Reading mutations in a nanobody against a HicB antitoxin

The target, a type II toxin-antitoxin system HicB family antitoxin: MKKIAVLIERDSDGNLVASTPELPGCYTQAKTMDELIVRMEEAIKLYLETVDEEFKKNLHKNFVGIQFLEVPMG

The starting nanobody: QVQLVESGGGLVQAGGSLRLSCAASERISDFASMGWFRQAPGKEREFVAAINRRGGRTDYADSVKGRFTISRDNNKNTISLQMNSLKPEDTAVYYCAASYSYFRRLFVTIVDHWGQGTQVTVSS

Here is the predicted structure of the unmutated complex.
């Protein structure tokens, strides 16, 4: 089992939109967080079924994490 | 439940044009992607074109690139497929498809809802 980071945004129509840094072009949207997570897990699983074993071996090779920084806002 | 209803199919001479439309019972902005697939008799259903909501990107099968154009109209809650320079090999049942997910590699897109299909027949 590997953890895959998921970025979640809200769009102007009120949809929650999920994407992943490690799976380029994989997006899912839903009206609720519960629906979003279920749909994104399925989308990730199916995405990984379409990629070769070299891609899977290289997961986490280039992506390390997400860091929140405190910055002055002018 | 979500319903997708295709229209605009029919019989056309080779070299002609048709415009397909797909109306959705839900707002089309609720889907990450929508598109068209087709199935000729005795063949597998194949991808034709898709339009994603995020970024407005369109993708086409190689066999239709340059001849077909997919578009979205959020106000009318429809997507359309403009089919130009039609060939007999474009003869098929065309299906509208919608998904809550979008893959950059469209041939693996999860289809959450299918339409019932509309027949396109291109005669020589």
């Amino acid at each position: 089992m590997k953890k895959i980071a998921v970025l979640i945004e809200r769009d102007s129509d009120g949809n929650l939109v999920a994407s992943t840094p490690e799976l380029p072009g994989c997006y899912t949207q839903a009206k609720t967080m519960d629906e979003l997570i279920v749909r994104m897990e399925e989308a990730i699983k199916l995405y990984l079924e379409t990629v070769d074993e070299e891609f899977k071996k290289n997961l986490h090779k280039n992506f390390v994490g997400i860091q929140f920084l405190e910055v002055p806002m002018g | 439940q979500v319903q997708l209803v295709e229209s605009g199919g029919g019989l056309v001479q080779a070299g002609g044009s048709l415009r397909l439309s797909c109306a959705a019972s839900e707002r089309i902005s609720d889907f990450a992607s929508m598109g068209w697939f087709r199935q000729a008799p005795g063949k597998e259903r194949e991808f034709v074109a898709a339009i994603n909501r995020r970024g407005g990107r369109t993708d086409y099968a190689d066999s239709v690139k340059g001849r077909f154009t997919i578009s979205r109209d959020n106000n009318k809650n429809t997507i359309s497929l403009q089919m130009n320079s039609l060939k007999p090999e474009d003869t098929a049942v065309y299906y509208c498809a919608a998904s809550y997910s979008y893959f950059r590699r469209l041939f693996v897109t999860i289809v959450d809802h299918w339409g019932q299909g509309t027949q396109v027949t291109v005669s020589s």

The site combines a target strand running through Tyr27, Thr28 and Gln29, a helix bearing Arg39, Ala43, Leu46 and Tyr47, and an acidic patch at Asp11 and Asp13. All complexes here are computer models, and the binding outcomes are predicted from them, not measured. Residues are numbered sequentially along each chain, without an antibody numbering scheme. Every mutation is in the binder and is made on the baseline, the best design so far.

Trial 1. Ser29 in CDR1 hydrogen-bonds through backbone to target Asn15 and Gln29. What does S29N do? Prediction: The variant scores level with the baseline, which stays. Asn29 gains a hydrogen bond to target Asp13 but loses the one to Asn15, probably an even trade.

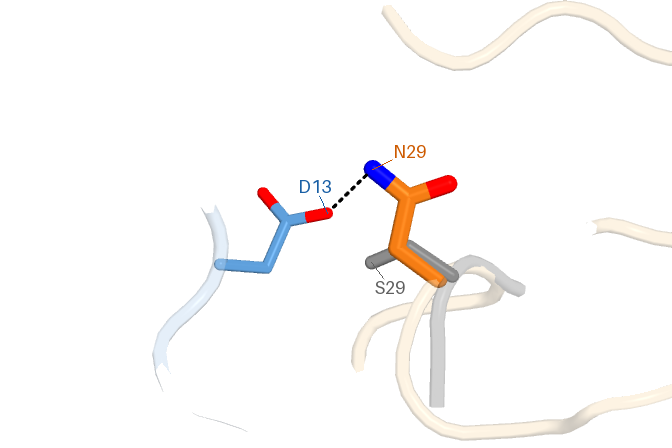
S29N near target Asp13, with the old side chain gray, the new one orange and target residues blue. Only one of the repeated predictions is pictured each time, with dashes for its possible hydrogen bonds; the discussion ignores those that don't recur across predictions.

Trial 2. How does S29Y fare, putting an aromatic ring on that same serine's position? Prediction: It is a poorer predicted binder and is dropped. The model cannot place it reliably, so crowding by the ring is only a guess.

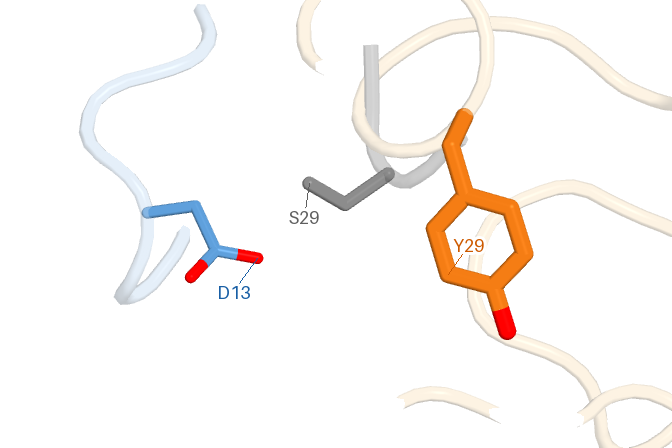
S29Y laid onto the baseline's pose, with target Asp13.

Trial 3. Ala32 in CDR1 rests against target Gln29. What happens when A32L joins S29N? Prediction: The modelled interaction gets weaker, and the pose is uncertain. Since S29N alone makes little difference, suspicion falls on leucine, which may be too large to sit against the strand.

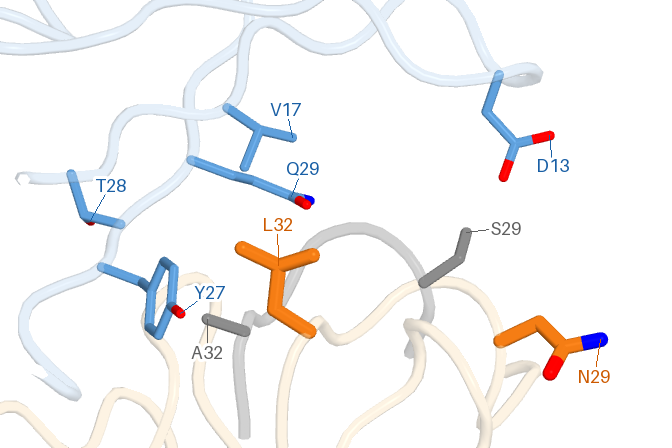
A32L and S29N, with target Asp13, Tyr27 and Gln29.

Trial 4. Val108 in CDR3 has no lasting target contact. What if V108G accompanies A32L, the enlargement beside target Gln29? Prediction: The pair scores below the baseline, without a dependable pose. Leu32 is again a suspect, although glycine could also loosen CDR3.

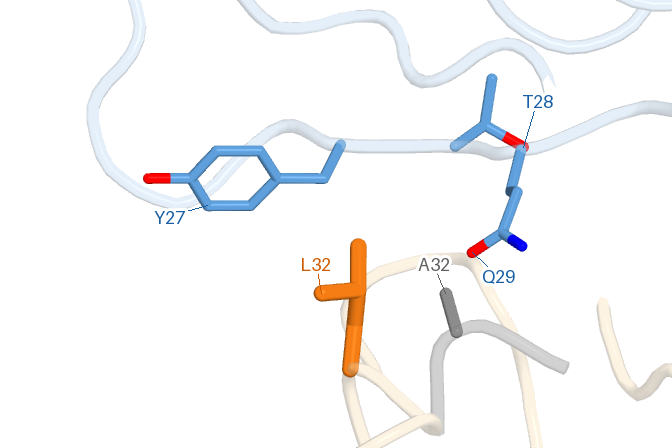
A32L, with target Tyr27, Thr28 and Gln29.

Trial 5. What does V108L do alone, lengthening that noncontacting valine? Prediction: The modelled interaction weakens, so valine stays. The placement is unclear, and contacts offer no explanation.

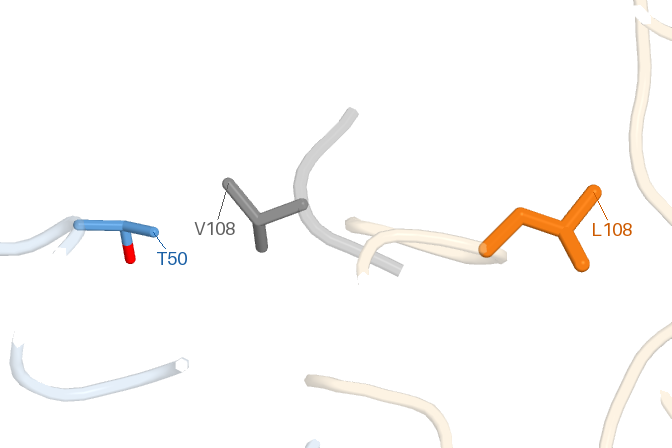
V108L laid onto the baseline's pose, with target Thr50.

Trial 6. Arg104 in CDR3 only grazes target Gly25, and Val108 makes no regular contact. How do the polar replacements R104N and V108T fare? Prediction: Together they give a poorer predicted binder. With no trustworthy pose, neither can be singled out.

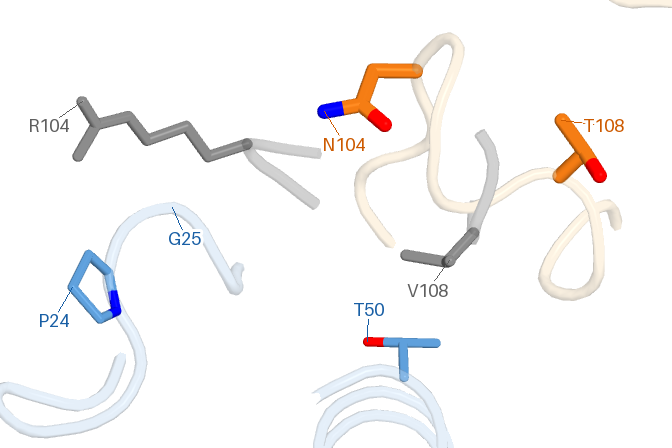
R104N and V108T laid onto the baseline's pose, with target Pro24, Gly25 and Thr50.

Trial 7. Tyr102 in CDR3 lies against target Tyr27, and their backbones hydrogen-bond. What follows from Y102V? Prediction: The variant scores about even, and the baseline is kept. Valine suits strands and could preserve the backbone pairing, so the ring may be dispensable, but the pose is too uncertain to confirm this.

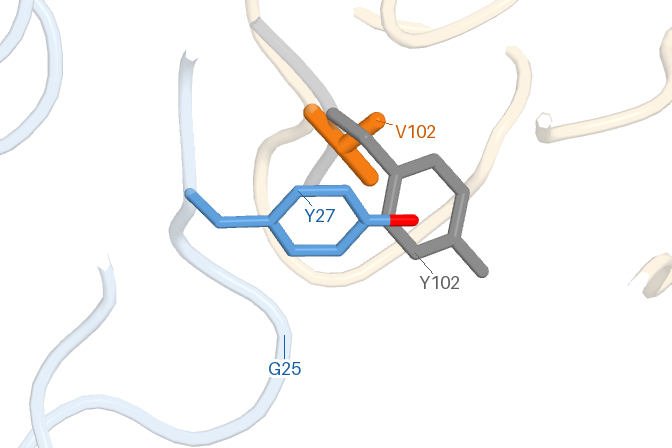
Y102V, with target Gly25 and Tyr27.

Trial 8. Arg105 in CDR3 has no persistent partner on the target. Does R105L matter? Prediction: The modelled interaction is essentially unchanged, and arginine stays. Leucine finds no partner either, which probably explains why removing the charge has so little effect.

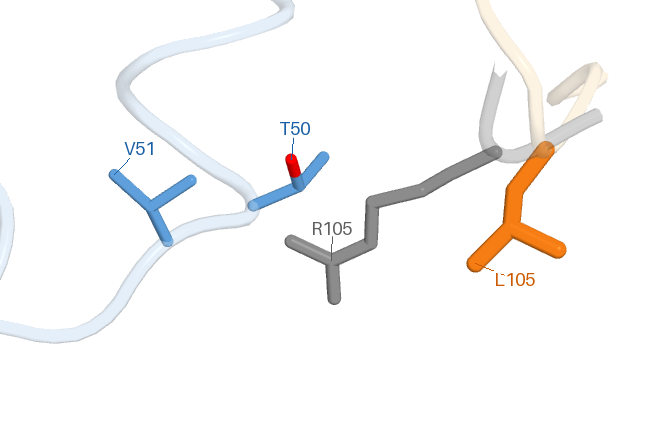
R105L, with target Thr50 and Val51.

Trial 9. Gly55 in CDR2 makes no stable target contact. What comes of G55D, which adds a side chain and a negative charge? Prediction: It scores far above the baseline and replaces it. Asp55 has no steady contact either, but binder Asn52 now hydrogen-bonds to target Tyr27 and presses against it. The effect seems indirect: aspartate may settle this arginine-rich turn into a better shape.

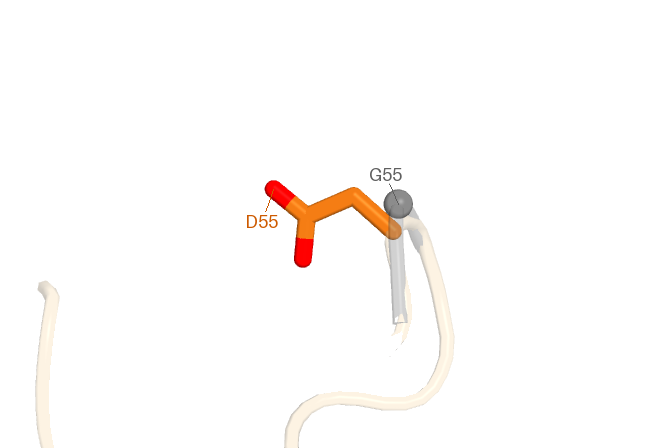
G55D, with no target residue close enough to draw.

Trial 10. In CDR2, Arg53 forms salt bridges with target Asp11 and Asp13, while Arg54 pairs with target Glu9 and leans on Tyr27. Tyr100 in CDR3 bonds backbone to backbone with target Gln29 and touches Arg39. What do R53Q, R54N and Y100L do together? Prediction: The modelled interaction gets much weaker, with no reliable pose. Neutral amides cannot form salt bridges, a plausible cause, though the missing ring may contribute.

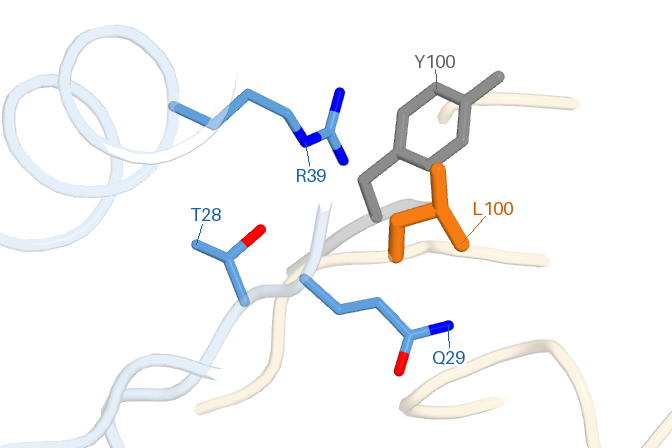
Y100L, with target Thr28, Gln29 and Arg39.

Trial 11. In CDR3, Phe103 nestles against target Cys26, Ala43, Leu46 and Tyr47, while Thr109 brushes Leu46. How do F103I and T109P fare? Prediction: This is a better predicted binder and becomes the baseline. Ile103 keeps the helix contacts but leaves Cys26, and Pro109 still only skims Leu46. Binder Tyr100 gains a backbone hydrogen bond to target Thr28, binder Tyr102 meets target Gly25, and binder Leu106 reaches target Leu46, although binder Asn52 no longer presses on target Tyr27. A smaller hydrophobe and a stiffer loop may seat CDR3 more snugly, but their shares cannot be separated.

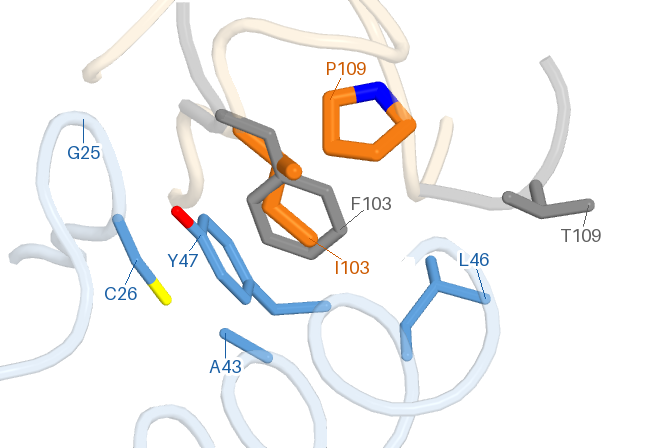
F103I and T109P, with target Cys26, Ala43, Leu46 and Tyr47.

Trial 12. Phe31 in CDR1 lightly touches target Gln29, and Tyr100 contacts target Thr28, Gln29 and Arg39. What results from F31I with Y100S? Prediction: The variant scores far below the baseline and has no convincing pose. Serine offers little surface to Arg39, and losing Phe31 might disturb CDR1; either could be responsible.

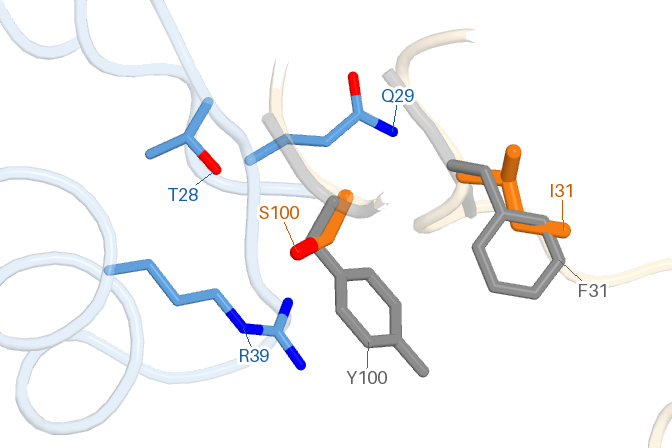
Y100S and F31I, with target Thr28, Gln29 and Arg39.

Trial 13. Arg53 pairs with target Asp11 and Asp13, Tyr100 and Tyr102 bond along the target strand, and Tyr102 also touches Gly25. What about R53P, Y100N and Y102W? Prediction: The result is a much poorer predicted binder whose position is unresolved. Lost charge, a constrained CDR2 backbone and altered rings along the strand are all possible causes.

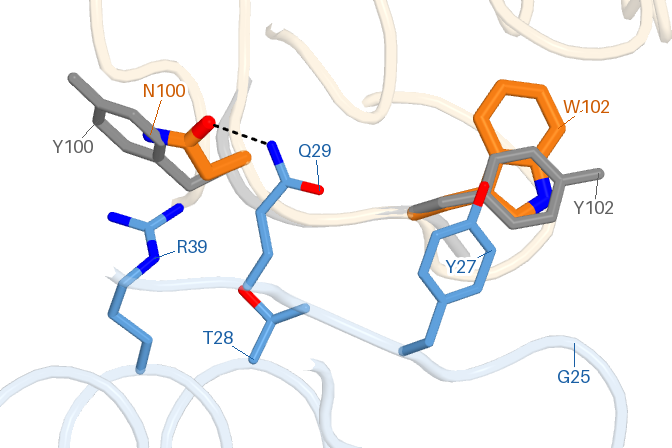
Y100N and Y102W, with target Gly25, Tyr27, Gln29 and Arg39.

Trial 14. How do R53I and Y100P fare, replacing the partner of target Asp11 and Asp13 and the ring beside target Arg39? Prediction: The modelled interaction weakens greatly. Pro100 retains tyrosine's contacts, but Ile53 holds on to nothing, and binder Ile110 leaves target Glu42. Binder Arg54 picks up target Asp11 and Val17, apparently too little compensation. The lost Arg53 salt bridges are the likeliest cause, though proline is not cleared.

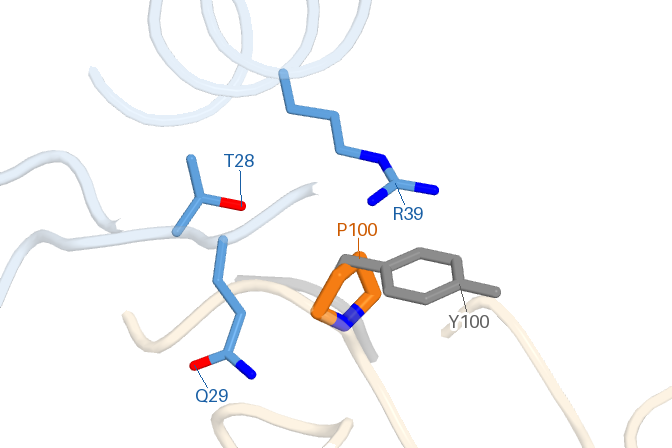
Y100P, with target Thr28, Gln29 and Arg39.

Trial 15. Ile103 sits against target Ala43, Leu46 and Tyr47, while Arg105 now just reaches target Thr50. What do I103G and R105Y do? Prediction: They score far below the baseline, leaving the pose in doubt. Glycine presumably leaves the hydrophobic patch unfilled, although Tyr105 could add its own cost.

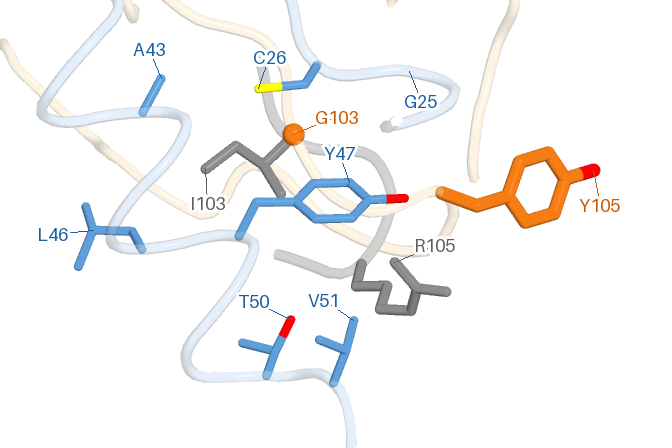
I103G and R105Y, with target Ala43, Leu46, Tyr47 and Thr50.

Trial 16. Ser29 has backbone hydrogen bonds with target Asn15 and Gln29. Arg54 pairs with target Glu9 and both bonds to and leans on Tyr27. What follows from S29P and R54D? Prediction: This is a far poorer predicted binder, with no secure placement. Aspartate may repel Glu9, and proline may distort the bonding backbone of CDR1.

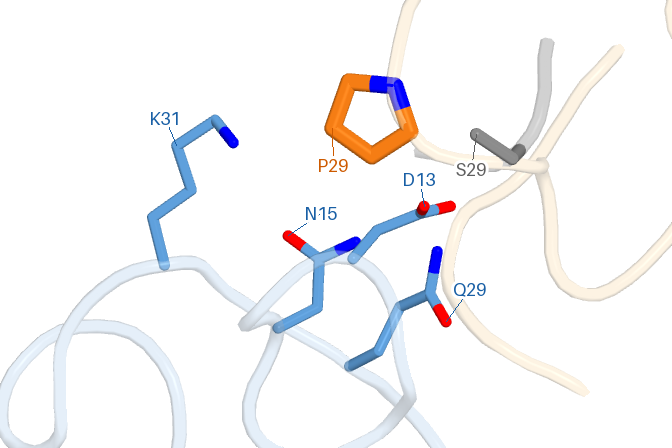
S29P, with target Asp13, Asn15, Gln29 and Lys31.

Trial 17. Binder Arg27 in CDR1 forms a salt bridge with target Asp13, Ser29 bonds to target Asn15 and Gln29, and Arg53 pairs with both target aspartates. How do R27K, S29L and R53L fare? Prediction: The modelled interaction gets weaker. Lys27 keeps its salt bridge, and Leu29 keeps the backbone bonds while touching Asp13. Binder Asp30 gains a hydrogen bond to target Asn15, and binder Arg54 meets target Val17. Leu53, however, loses both salt bridges, which probably outweighs these gains.

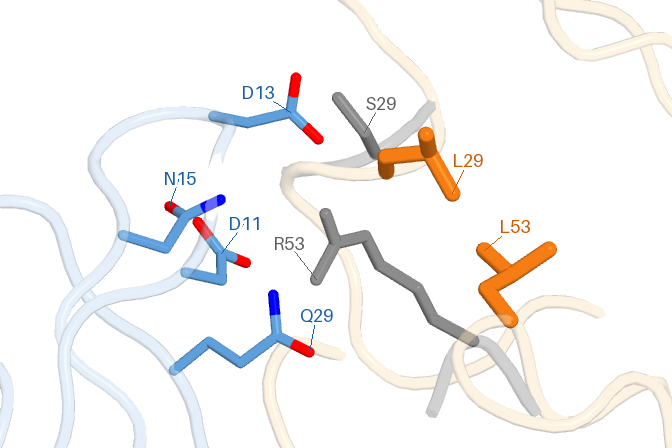
S29L and R53L, with target Asp11, Asp13, Asn15 and Gln29.

Trial 18. Ser29 bonds to target Asn15 and Gln29, Arg104 now lies against target Gly25 with their backbones hydrogen-bonded, and Val108 has no steady contact. What do S29N, R104D and V108L do? Prediction: The trio scores above the baseline and is carried forward. Asn29 keeps both backbone bonds, and also touches and hydrogen-bonds to target Asp13. Asp104 preserves the Gly25 contacts, while Leu108 finds no partner. The Asp13 bond may help, but on the starting design S29N alone is neutral and V108L unfavorable, so the gain could depend on Asp104 or the changed background.

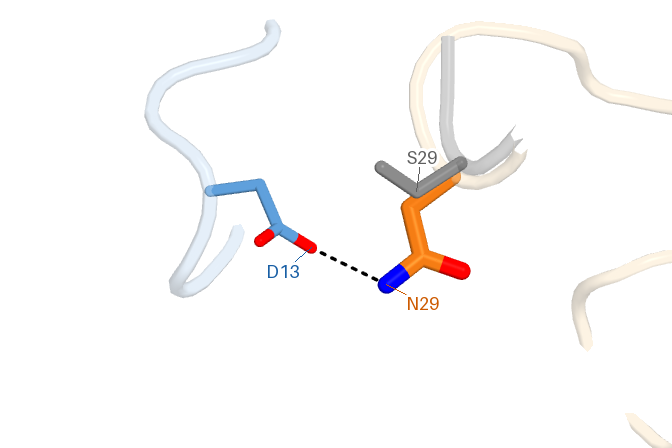
S29N, with target Asp13.

Trial 19. Asp30 in CDR1 bonds to target Asn15 and Gln29 and forms a salt bridge with Lys31. Tyr100 bonds to the target strand and touches Arg39. What comes of D30S with Y100N? Prediction: The pair is a poorer predicted binder and is dropped. Ser30 keeps only the backbone bond to Gln29, and binder Asn29 loses target Asp13 and Asn15. Asn100 keeps the strand bonds and adds contacts with Gln29 but leaves Arg39, which binder Ser101 and Asp112 now engage. These gains seem not to repay the loosened CDR1 and lost ring.

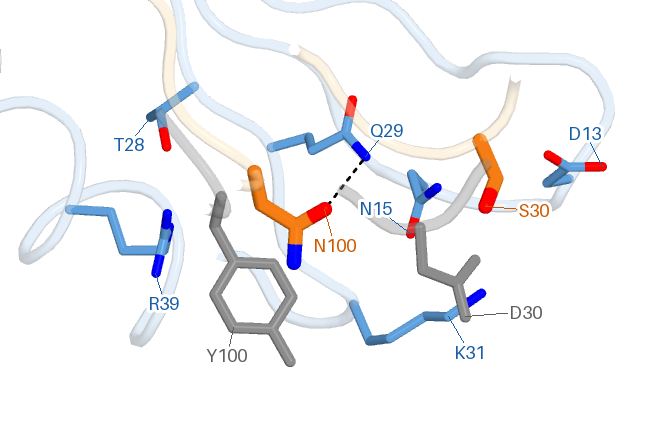
Y100N and D30S, with target Asn15, Gln29, Lys31 and Arg39.

The best design overall comes from trial 18 and carries S29N, G55D, F103I, R104D, V108L and T109P. It scores far above the starting nanobody, and its predicted interface is moderately confident.

Final sequence: QVQLVESGGGLVQAGGSLRLSCAASERINDFASMGWFRQAPGKEREFVAAINRRDGRTDYADSVKGRFTISRDNNKNTISLQMNSLKPEDTAVYYCAASYSYIDRLFLPIVDHWGQGTQVTVSS

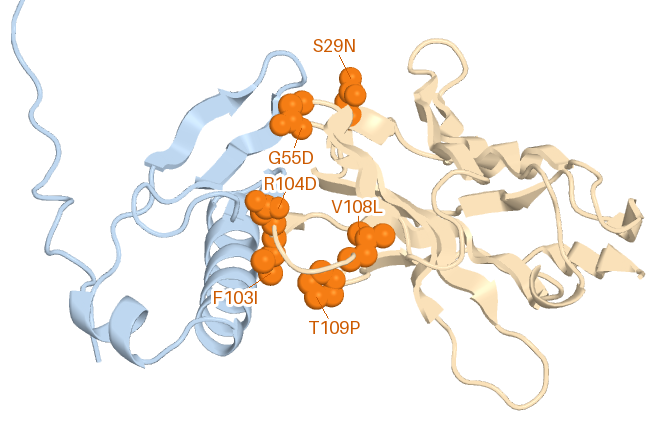
The final complex, with the target pale blue, the binder pale orange and side chains that differ from the start as orange spheres.

The predictions favor a binder whose CDR3 pairs with the target backbone: position 100 with Gln29, 102 with Tyr27 and 104 with Gly25. Tyrosine is the safest choice at 100, beside target Arg39, though it is never replaced alone; 102 appears to tolerate valine. The target helix suits hydrophobic side chains, with Ile103 against Ala43, Leu46 and Tyr47, and Leu106, Pro109 and Ile110 around Leu46.

On the polar side, the models favor Arg53 facing target Asp11 and Asp13, a positive side chain at binder position 27, serine or asparagine at 29, and Asp30 opposite target Lys31. Binder Ala32 and Arg54 lie against target Tyr27. Asp55 gives the clearest single gain, apparently by shaping CDR2.

They argue against tyrosine at 29 and, on evidence from combined mutations only, against removing the positive charge at 53 or 54, proline at 29, serine at 30, leucine at 32 and glycine at 103.